Designing a minibinder against a Mycoplasma YhcH/YjgK/YiaL family protein

The target is a YhcH/YjgK/YiaL family protein from Mycoplasma, and its sequence is: MIFDKLSNIKNYKFENKALEKALEIAQNINIDDYEDGLFEIEKDIKVFKRNFNPFYEDVNFGELHDQHVDIHLFANDIDEIIEFDSEPKFSENDILDAIPANDVVFIKTPTYSNKVRVSKGDFALFFPGELHKVLNTDSNYPNKKKLIIKVKIK
The starting minibinder, which is the first working design, has this sequence: MKKMSDEELSEFLREIYEAMKELGIKQVFVFAKSRKSKKRYKRLAKEYGIDKNIKVGFSDVDKDYSFSYSELLPIFLKYPHLKEKYLRLLKEDR

In silico complex, binder last:
Amino acid sequence: MIFDKLSNIKNYKFENKALEKALEIAQNINIDDYEDGLFEIEKDIKVFKRNFNPFYEDVNFGELHDQHVDIHLFANDIDEIIEFDSEPKFSENDILDAIPANDVVFIKTPTYSNKVRVSKGDFALFFPGELHKVLNTDSNYPNKKKLIIKVKIK
Amino acid sequence: MKKMSDEELSEFLREIYEAMKELGIKQVFVFAKSRKSKKRYKRLAKEYGIDKNIKVGFSDVDKDYSFSYSELLPIFLKYPHLKEKYLRLLKEDR
């Protein structure tokens, strides 16, 4: 997991070419150029633009991916609270659902080892296998906007 | 598989909204696979007065059936028949 200022994203180097391109895109993207939706913008690189309100206060599950890196970017000054575990331990009984076509598994867990508060000017990057719970906020600010760059690296 | 009629889709959207109220969910995000379907889903949600609660986005990605599924997951765990209707809707909307 990487949490940093977007202005520092150029300091991160990876051998995976799609990920390197995705970091370049993240550095230059204007979130407001996208309508709400999911779009493939290059081979192995998709963007998901959405607005959101608080999902709910007591979400007790998260998601992980097997093949994708997720890069979370934010357009508003209203913070998202992301809880995560970079090395989650779970059993088959903790799996609530799996959608192979979306490269996602939803996992019930009572605890997350870490959390970050992310806002405009930050980025949060999750590698495959990193469990994360997103769309949480302690603000009722309307029209919260985010964009997720989804990068297939495997 | 048969396309949902406007009546069936309106009923699905109402069922989702009733589940949202029961579970304390303020907003869900659903995909349309065409711009025609995006307009259709938004119109039907507006006719029932739930367009602020059920947001519709467009997707040009062929393989993704339920990209906003995390918001819908609690509903689908409690009401599996709504999951089946949603997956049917995504398959039809091609």
The structures and the verdicts on binding given here all come from a structure prediction model; no assay has measured any of them.

Problem: Gain, loss or no change from p.Leu77Met, in the binder's third helix?

Solution: No change, by prediction, so the working design stays as it is. Leu77 packs against the target's Leu96, and Met77 does the same. Both side chains are greasy and of similar size, which probably explains why the swap matters so little.

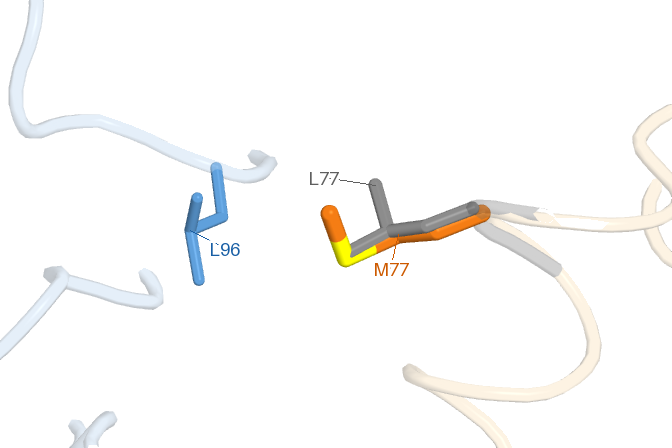
Close-up of p.Leu77Met with the target's Leu96; the old side chain is gray, the new one orange and the target's residues blue. Each close-up shows one of several predicted models, with close polar atoms joined by dashes; the discussion ignores those that don't recur across predictions.

Problem: Does the p.Phe67Ile + p.Leu73Phe variant, changed at two places in the third helix, still hold onto the target as well as before?

Solution: No, it is predicted to hold on less well, and it is set aside. Phe67 has only a light contact with the target's Asn102, whereas Ile67 packs on Leu38 and Phe48. Leu73 lies against Phe61, Leu96 and Phe106; Phe73 keeps all three and adds Asp97. The contacts therefore don't explain the loss, and the pair doesn't show which substitution is responsible.

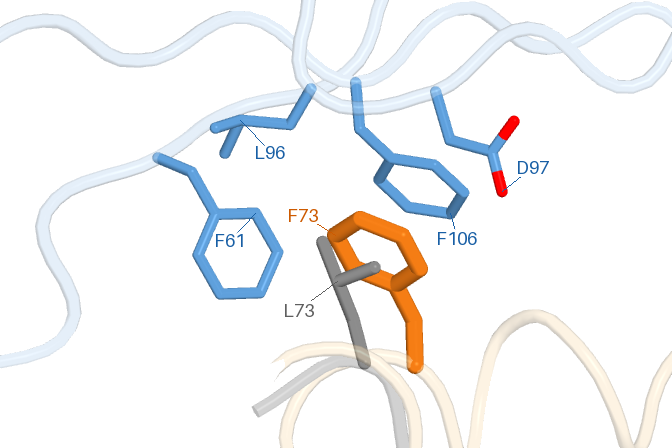
Close-up of p.Leu73Phe with the target's Phe61, Leu96, Asp97 and Phe106.

Problem: Does binding survive p.Phe58Asn + p.Pro74Glu intact, with one substitution in the second strand and one in the third helix?

Solution: No, it weakens greatly in the prediction, and the working design is kept. Phe58 pairs backbone to backbone with the target's Asp36 and Leu38 while its ring rests on Phe39. Pro74 packs on Tyr56 and Phe61. For the variant, the model can't settle on a way of docking, so no new contacts can be read. Both substitutions put a polar side chain where a greasy one met aromatic residues, a likely reason for the collapse, though their shares can't be separated.

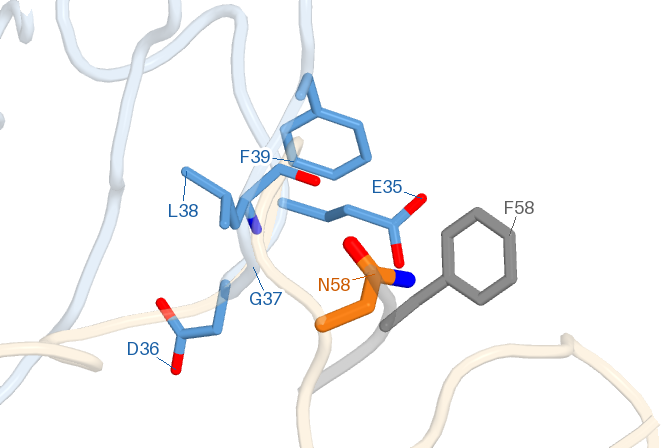
Close-up of p.Phe58Asn, laid onto the earlier design's pose, with the target's Glu35, Asp36, Gly37, Leu38 and Phe39.

Problem: Gain, loss or no change from p.Asp60Glu, in the loop after the second strand?

Solution: No change is predicted, and the working design stands. Asp60 and Glu60 both pair through the backbone with the target's Leu38 and pack on Phe39. The longer side chain gives up a hydrogen bond to the backbone of Glu40, while the binder's Gln27 newly packs on Phe52. The negative charge is the same in both, which may be why the result barely moves.

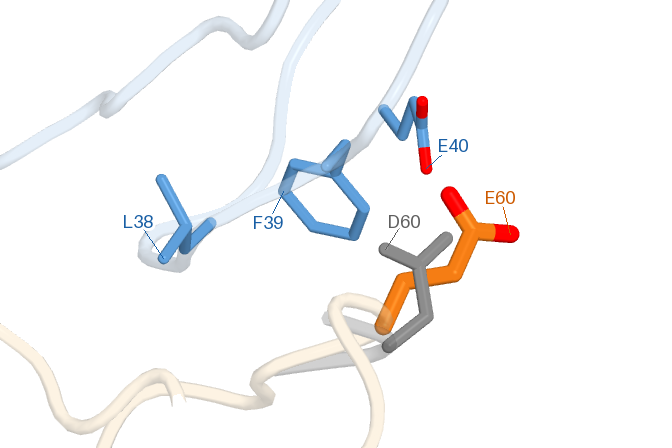
Close-up of p.Asp60Glu with the target's Leu38, Phe39 and Glu40.

Problem: Does the p.Ser66Leu + p.Pro74Leu variant, with both substitutions in the third helix, still hold onto the target as well as before?

Solution: Yes, about as well, according to the model, so nothing is carried forward. Ser66 only grazes the target's Ile99 and Asn102; Leu66 packs on Ile99, and its backbone bonds to Asn102. Pro74 touches Tyr56 and Phe61, and Leu74 keeps only Phe61. A small gain at one position may be offsetting a small loss at the other, but the pair can't confirm that.

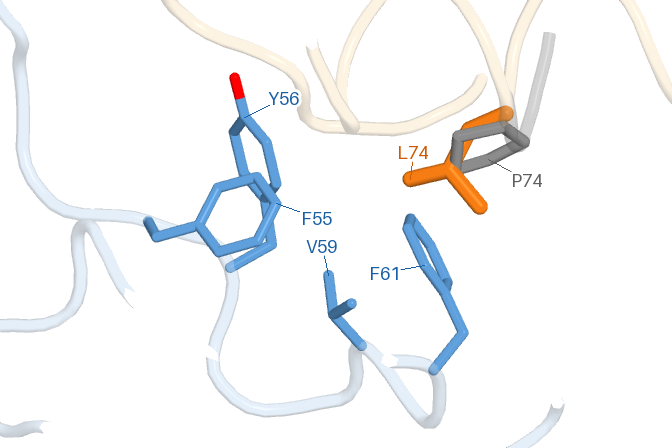
Close-up of p.Pro74Leu with the target's Phe55, Tyr56, Val59 and Phe61.

Problem: Does binding survive p.Phe29Tyr + p.Leu73Gln intact, the first in strand one and the second in helix three?

Solution: No, it weakens in the prediction, and the variant is dropped. Phe29 packs on the target's Asp36 and Phe48. Tyr29 gains hydrogen bonds to Asp36 and to the backbone of Asn51, and touches Arg50, but leaves Phe48. Leu73 loses Phe61 and Leu96 on becoming Gln73, which keeps only Phe106. Polar groups replacing purely greasy contact probably cost more than the new bonds return, though either substitution could be the main culprit.

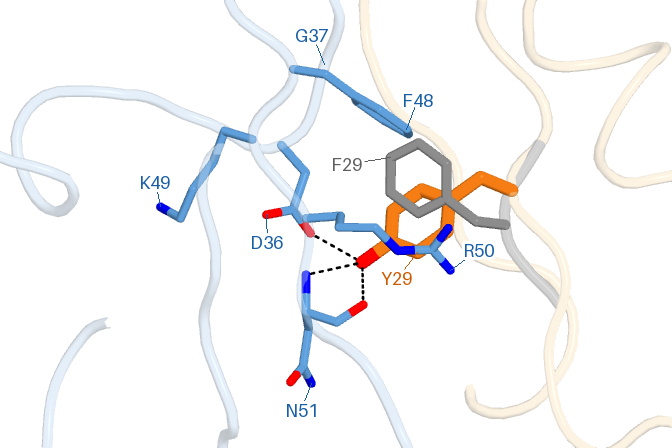
Close-up of p.Phe29Tyr with the target's Asp36, Gly37, Phe48, Lys49, Arg50 and Asn51.

Problem: Gain, loss or no change from p.Phe58Ala + p.Leu73Trp, in the second strand and third helix?

Solution: Loss, the model predicts, and the working design is unchanged. Ala58 still pairs with the backbone of the target's Asp36 and Leu38 and still touches Phe39, though with a much smaller side chain. Trp73 keeps Leu96 and meets Asp97, but leaves Phe61 and Phe106. Nearby, Tyr69 loses Phe106 and Leu77 loses Leu96. Trp is much bulkier than Leu and may crowd this patch; how much Ala58 adds to the loss is unknown.

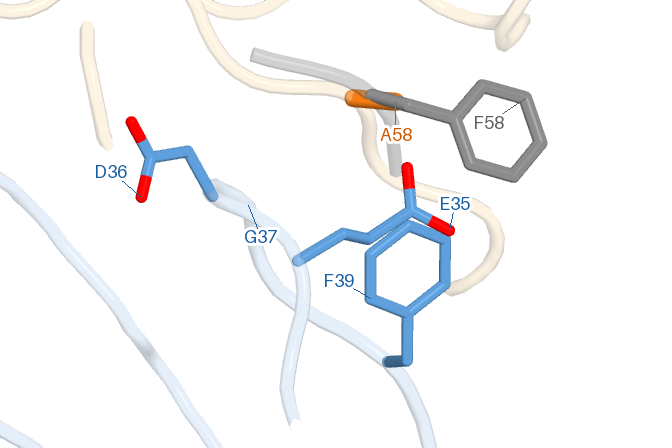
Close-up of p.Phe58Ala with the target's Glu35, Asp36, Gly37 and Phe39.

Problem: Does the p.Gln27Glu + p.Ser66Gln variant, altered in the first strand and third helix, still hold onto the target as well as before?

Solution: Yes, and even better by prediction, so it becomes the working design. Gln27 only brushes the target's Asn51, Phe52 and Asn53. Glu27 forms a salt bridge with Arg50, packs on Phe52 and hydrogen-bonds to Asn53, both side chain and backbone. Gln66 gains a backbone hydrogen bond to Asn102, as does neighboring Phe67. A negative charge facing Arg50 is a plausible source of the gain, but the two substitutions arrive together and share the credit.

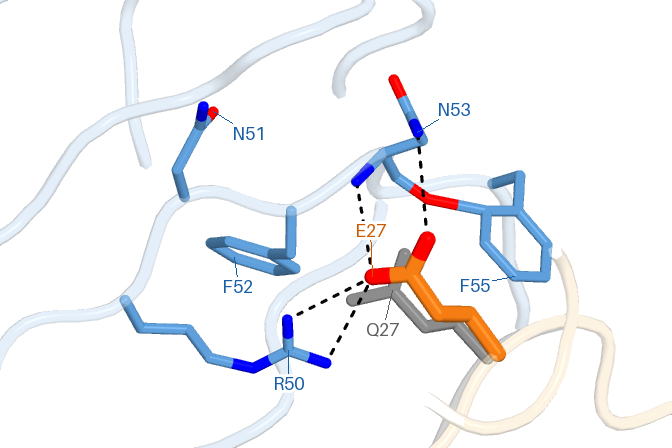
Close-up of p.Gln27Glu with the target's Arg50, Asn51, Phe52, Asn53 and Phe55.

Problem: Does binding survive p.Leu73Ile intact, now that the working design carries Glu27 and Gln66?

Solution: No, the prediction has it weakening, and Leu73 stays. Leu73 and Ile73 both pack on the target's Phe61 and Phe106; the one recorded difference is that the binder's Ser70 loses its touch on Phe106. That is a thin explanation. Since the two side chains are equally greasy and equal in size, the shape of the side chain may matter here.

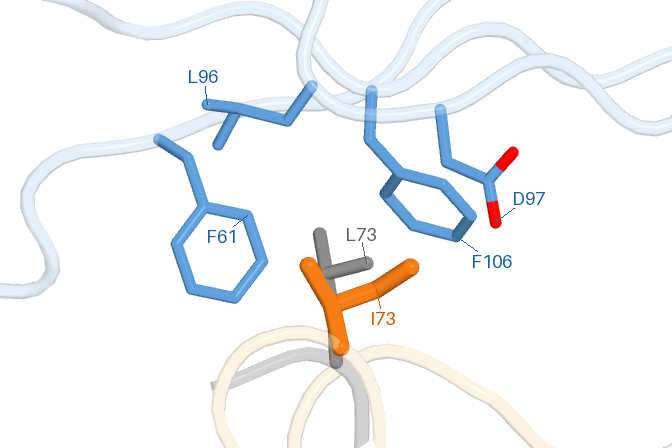
Close-up of p.Leu73Ile with the target's Phe61, Leu96, Asp97 and Phe106.

Problem: Gain, loss or no change from p.Phe58Leu, in the second strand?

Solution: No change is expected from the model, and Phe58 is retained. Leu58 keeps the backbone pairing with the target's Asp36 and Leu38 and the packing on Phe39, and it also touches Glu35. Leu is still large and greasy, which probably lets it stand in for the aromatic ring.

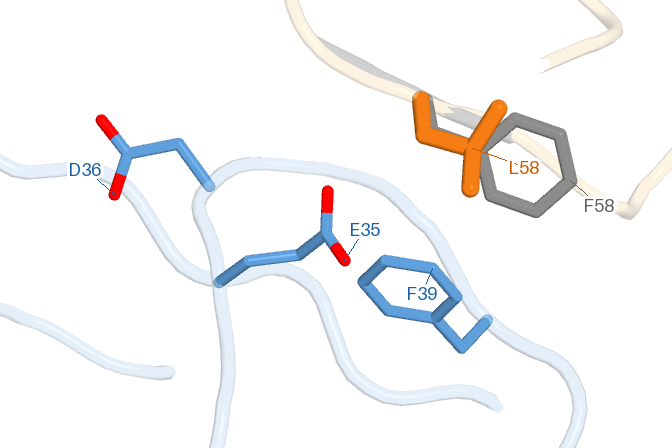
Close-up of p.Phe58Leu with the target's Glu35, Asp36 and Phe39.

Problem: Does the p.Glu27Asp + p.Val28Glu variant, changed at neighboring positions in the first strand, still hold onto the target as well as before?

Solution: No, it is predicted to hold on less well, and it goes no further. Asp27 keeps a hydrogen bond to the backbone of the target's Asn53 but loses the salt bridge with Arg50 and the packing on Phe52. Val28 only skims Arg50, and Glu28 finds no lasting contact. Asp is shorter than Glu, so it may fall short of Arg50, though Glu28 could also contribute to the loss.

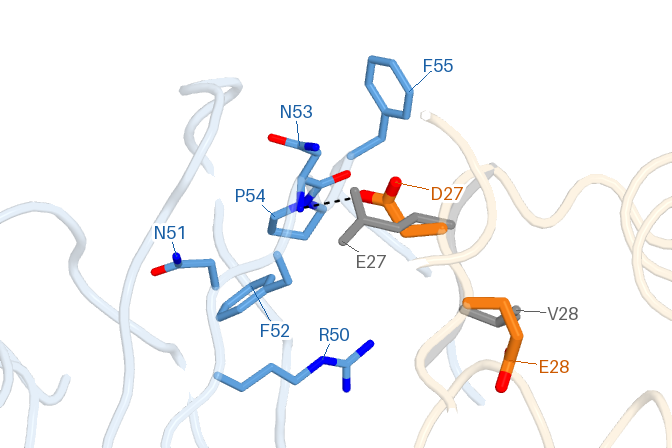
Close-up of p.Glu27Asp and p.Val28Glu with the target's Arg50, Asn51, Phe52, Asn53, Pro54 and Phe55.

Problem: Does binding survive p.Glu27Asn + p.Ser68His intact, in the first strand and third helix?

Solution: No, it weakens according to the prediction, and the working design holds its place. Asn27 only packs on the target's Asn53; the salt bridge with Arg50 and the hydrogen bonds are gone. Ser68 hardly meets Asn102, while His68 packs on Ile99 and Phe106. Asn has no charge to offer Arg50, a likely reason for the loss, although the effect of His68 isn't isolated.

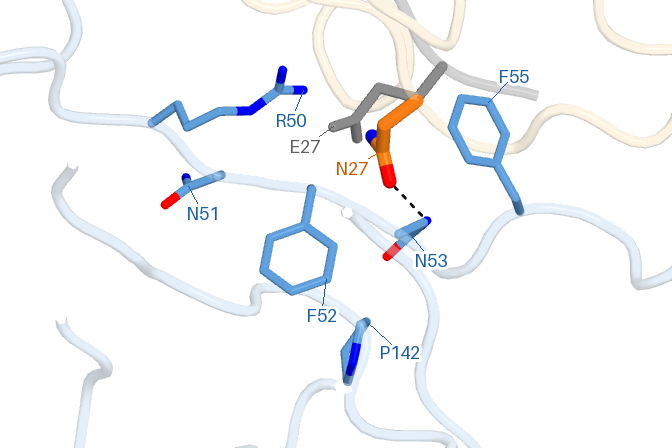
Close-up of p.Glu27Asn with the target's Arg50, Asn51, Phe52, Asn53, Phe55 and Pro142.

Problem: Gain, loss or no change from p.Ser70Tyr, in the third helix?

Solution: No change, the model predicts, so Ser70 remains. Ser70 packs only on the target's Phe106. Tyr70 keeps that contact, adds Phe61, Gly62, Glu63 and Val134, and hydrogen-bonds to the backbone of Phe61 and Val134. The contacts don't explain why so much new surface brings no predicted benefit.

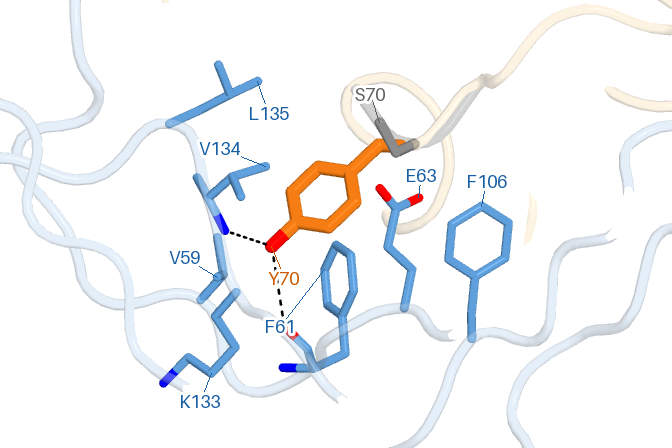
Close-up of p.Ser70Tyr with the target's Val59, Phe61, Glu63, Phe106, Lys133, Val134 and Leu135.

Problem: Does the p.Gly57Asp variant, altered at the second strand, still hold onto the target as well as before?

Solution: No, its predicted hold is weaker, and Gly57 is kept. Gly57 lies lightly against the target's Asp36 and Gly37. Asp57 packs on both and forms a salt bridge with Arg50, but Glu27 loses its own bridge to that arginine, and Phe29 leaves Asp36 and Gly37. The new negative charge also sits close to Asp36, and that repulsion probably contributes.

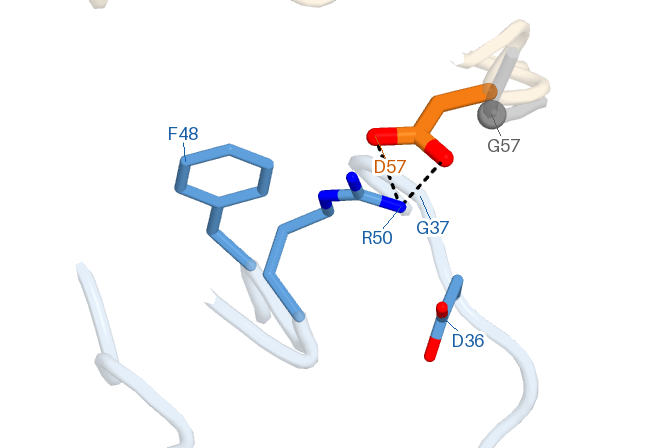
Close-up of p.Gly57Asp with the target's Asp36, Gly37, Phe48 and Arg50.

Problem: Does binding survive p.Val28Ala + p.Phe58Tyr intact, with one substitution in each of the first two strands?

Solution: No, it weakens in the model, and the variant is not adopted. Tyr58 keeps the backbone pairing with the target's Asp36 and Leu38 and the packing on Phe39. Ala28 loses Val28's faint touch on Arg50. Elsewhere, Glu27 loses its salt bridge with Arg50 and Ser70 its contact with Phe106, while Ser68 gains a hydrogen bond to Arg50. The lost salt bridge may account for the drop, but neither substitution can be singled out.

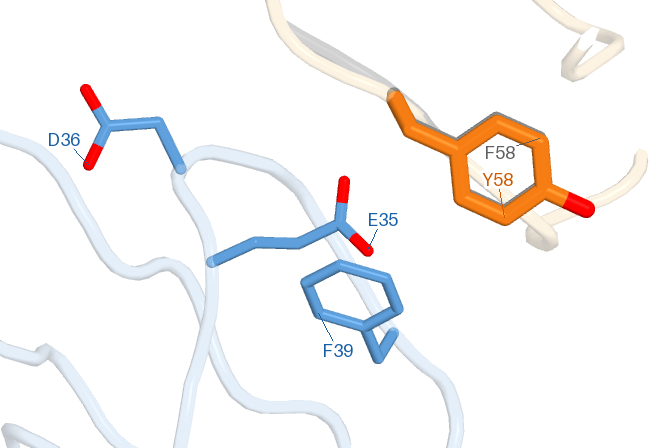
Close-up of p.Phe58Tyr with the target's Glu35, Asp36 and Phe39.

Problem: Gain, loss or no change from p.Asp60Thr, in the loop after the second strand?

Solution: Gain, by prediction, and Thr60 joins Glu27 and Gln66 in the working design. Thr60 keeps everything Asp60 does: backbone pairing with the target's Leu38, packing on Phe39 and a hydrogen bond to the backbone of Glu40. Around it, Val61 now packs on Glu40, Asp64 on Leu38, and Lys63 bonds through its backbone to Asn102, a bond Phe67 gives up. Removing a negative charge near Glu40 is a likely reason.

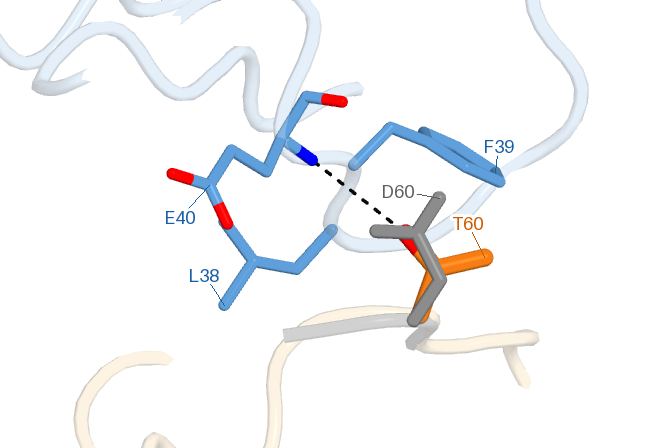
Close-up of p.Asp60Thr with the target's Leu38, Phe39 and Glu40.

Problem: Does the p.Phe29Tyr variant, with this first-strand substitution on its own, still hold onto the target as well as before?

Solution: No, it is predicted to hold on far less well, and Phe29 stays. Phe29 packs on the target's Asp36, Gly37, Phe48 and Arg50. Tyr29 gains hydrogen bonds to Asp36 and the backbone of Asn51, but leaves Gly37 and Phe48. Glu27 also loses its salt bridge with Arg50, and Phe31 its contact with Leu38. The added polar hydroxyl seems to suit this greasy spot poorly.

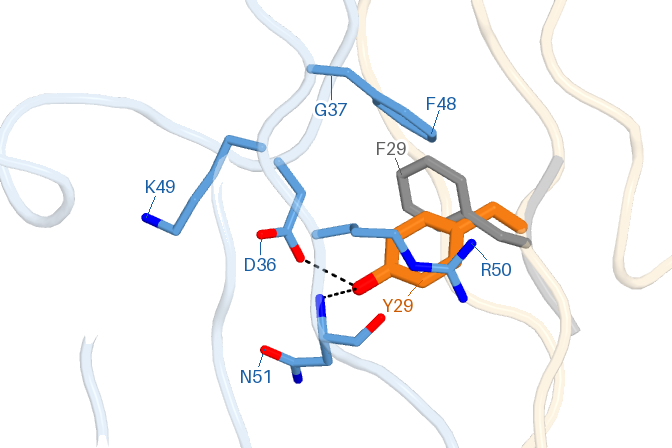
Close-up of p.Phe29Tyr with the target's Asp36, Gly37, Phe48, Lys49, Arg50 and Asn51.

Problem: Does binding survive p.Phe29Tyr + p.Val61Glu intact, the second substitution lying in the loop after strand two?

Solution: No, a large weakening is predicted, and the working design is unchanged. Tyr29 again leaves the target's Gly37 and Phe48, and Glu27 again loses Arg50. Glu61 forms a salt bridge with Lys46 but gives up Phe39 and places its negative charge near Glu40. Since p.Phe29Tyr alone is already predicted to be far worse, it probably explains much of the loss; the part played by Glu61 stays open.

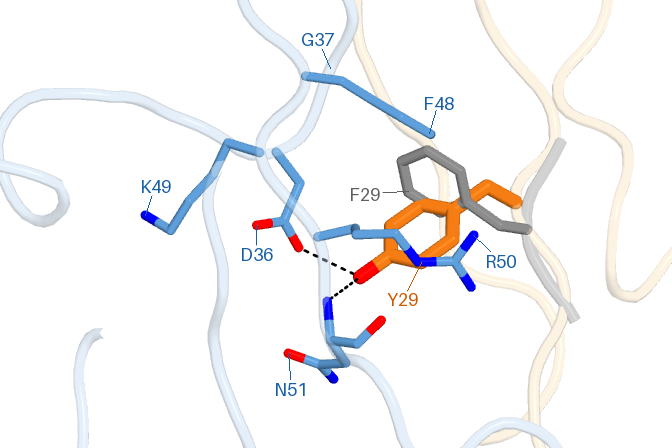
Close-up of p.Phe29Tyr with the target's Asp36, Gly37, Phe48, Lys49, Arg50 and Asn51.

The best design overall is the last working design, which carries p.Gln27Glu + p.Ser66Gln + p.Asp60Thr and is predicted to bind far better than the start: MKKMSDEELSEFLREIYEAMKELGIKEVFVFAKSRKSKKRYKRLAKEYGIDKNIKVGFSTVDKDYQFSYSELLPIFLKYPHLKEKYLRLLKEDR

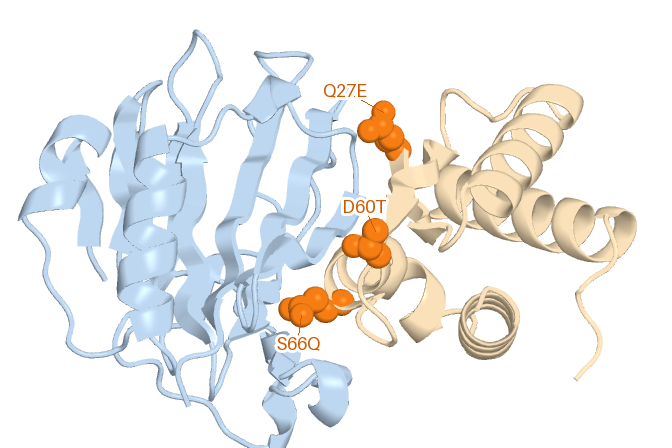
The whole final complex, with the target in pale blue, the binder in pale orange and the side chains that differ from the start shown as orange spheres.

What does this target want from a binder? In the predictions, the binder's first two strands and the loop after them cover the target's Asp36 to Glu40 and Phe48 to Asn53, while its third helix covers Phe61, Leu96 to Ile99, Asn102 and Phe106.

Position 29 favors Phe, which sits against Phe48; Tyr loses that contact and fares worse every time, including alone. Position 58 favors a large greasy side chain: Phe and Leu do equally well, while Ala, Tyr and Asn appear only in weaker pairs. Position 73 favors Leu. Ile is worse by itself, and Phe, Gln and Trp all belong to weaker pairs. Position 77 accepts Leu or Met.

Position 27 favors Glu, whose charge and reach suit Arg50. Its gain came together with Gln66, and the losses with Asp and Asn came with other substitutions, so this lesson is likely rather than proven. Position 60 favors Thr over the acids Asp and Glu.

The predictions advise against adding negative charge near Asp36, as at position 57, and suggest caution near Glu40. They also warn against trading greasy contact for hydrogen bonds at position 29, and against counting on extra contacts alone: Tyr70 makes many and gains nothing.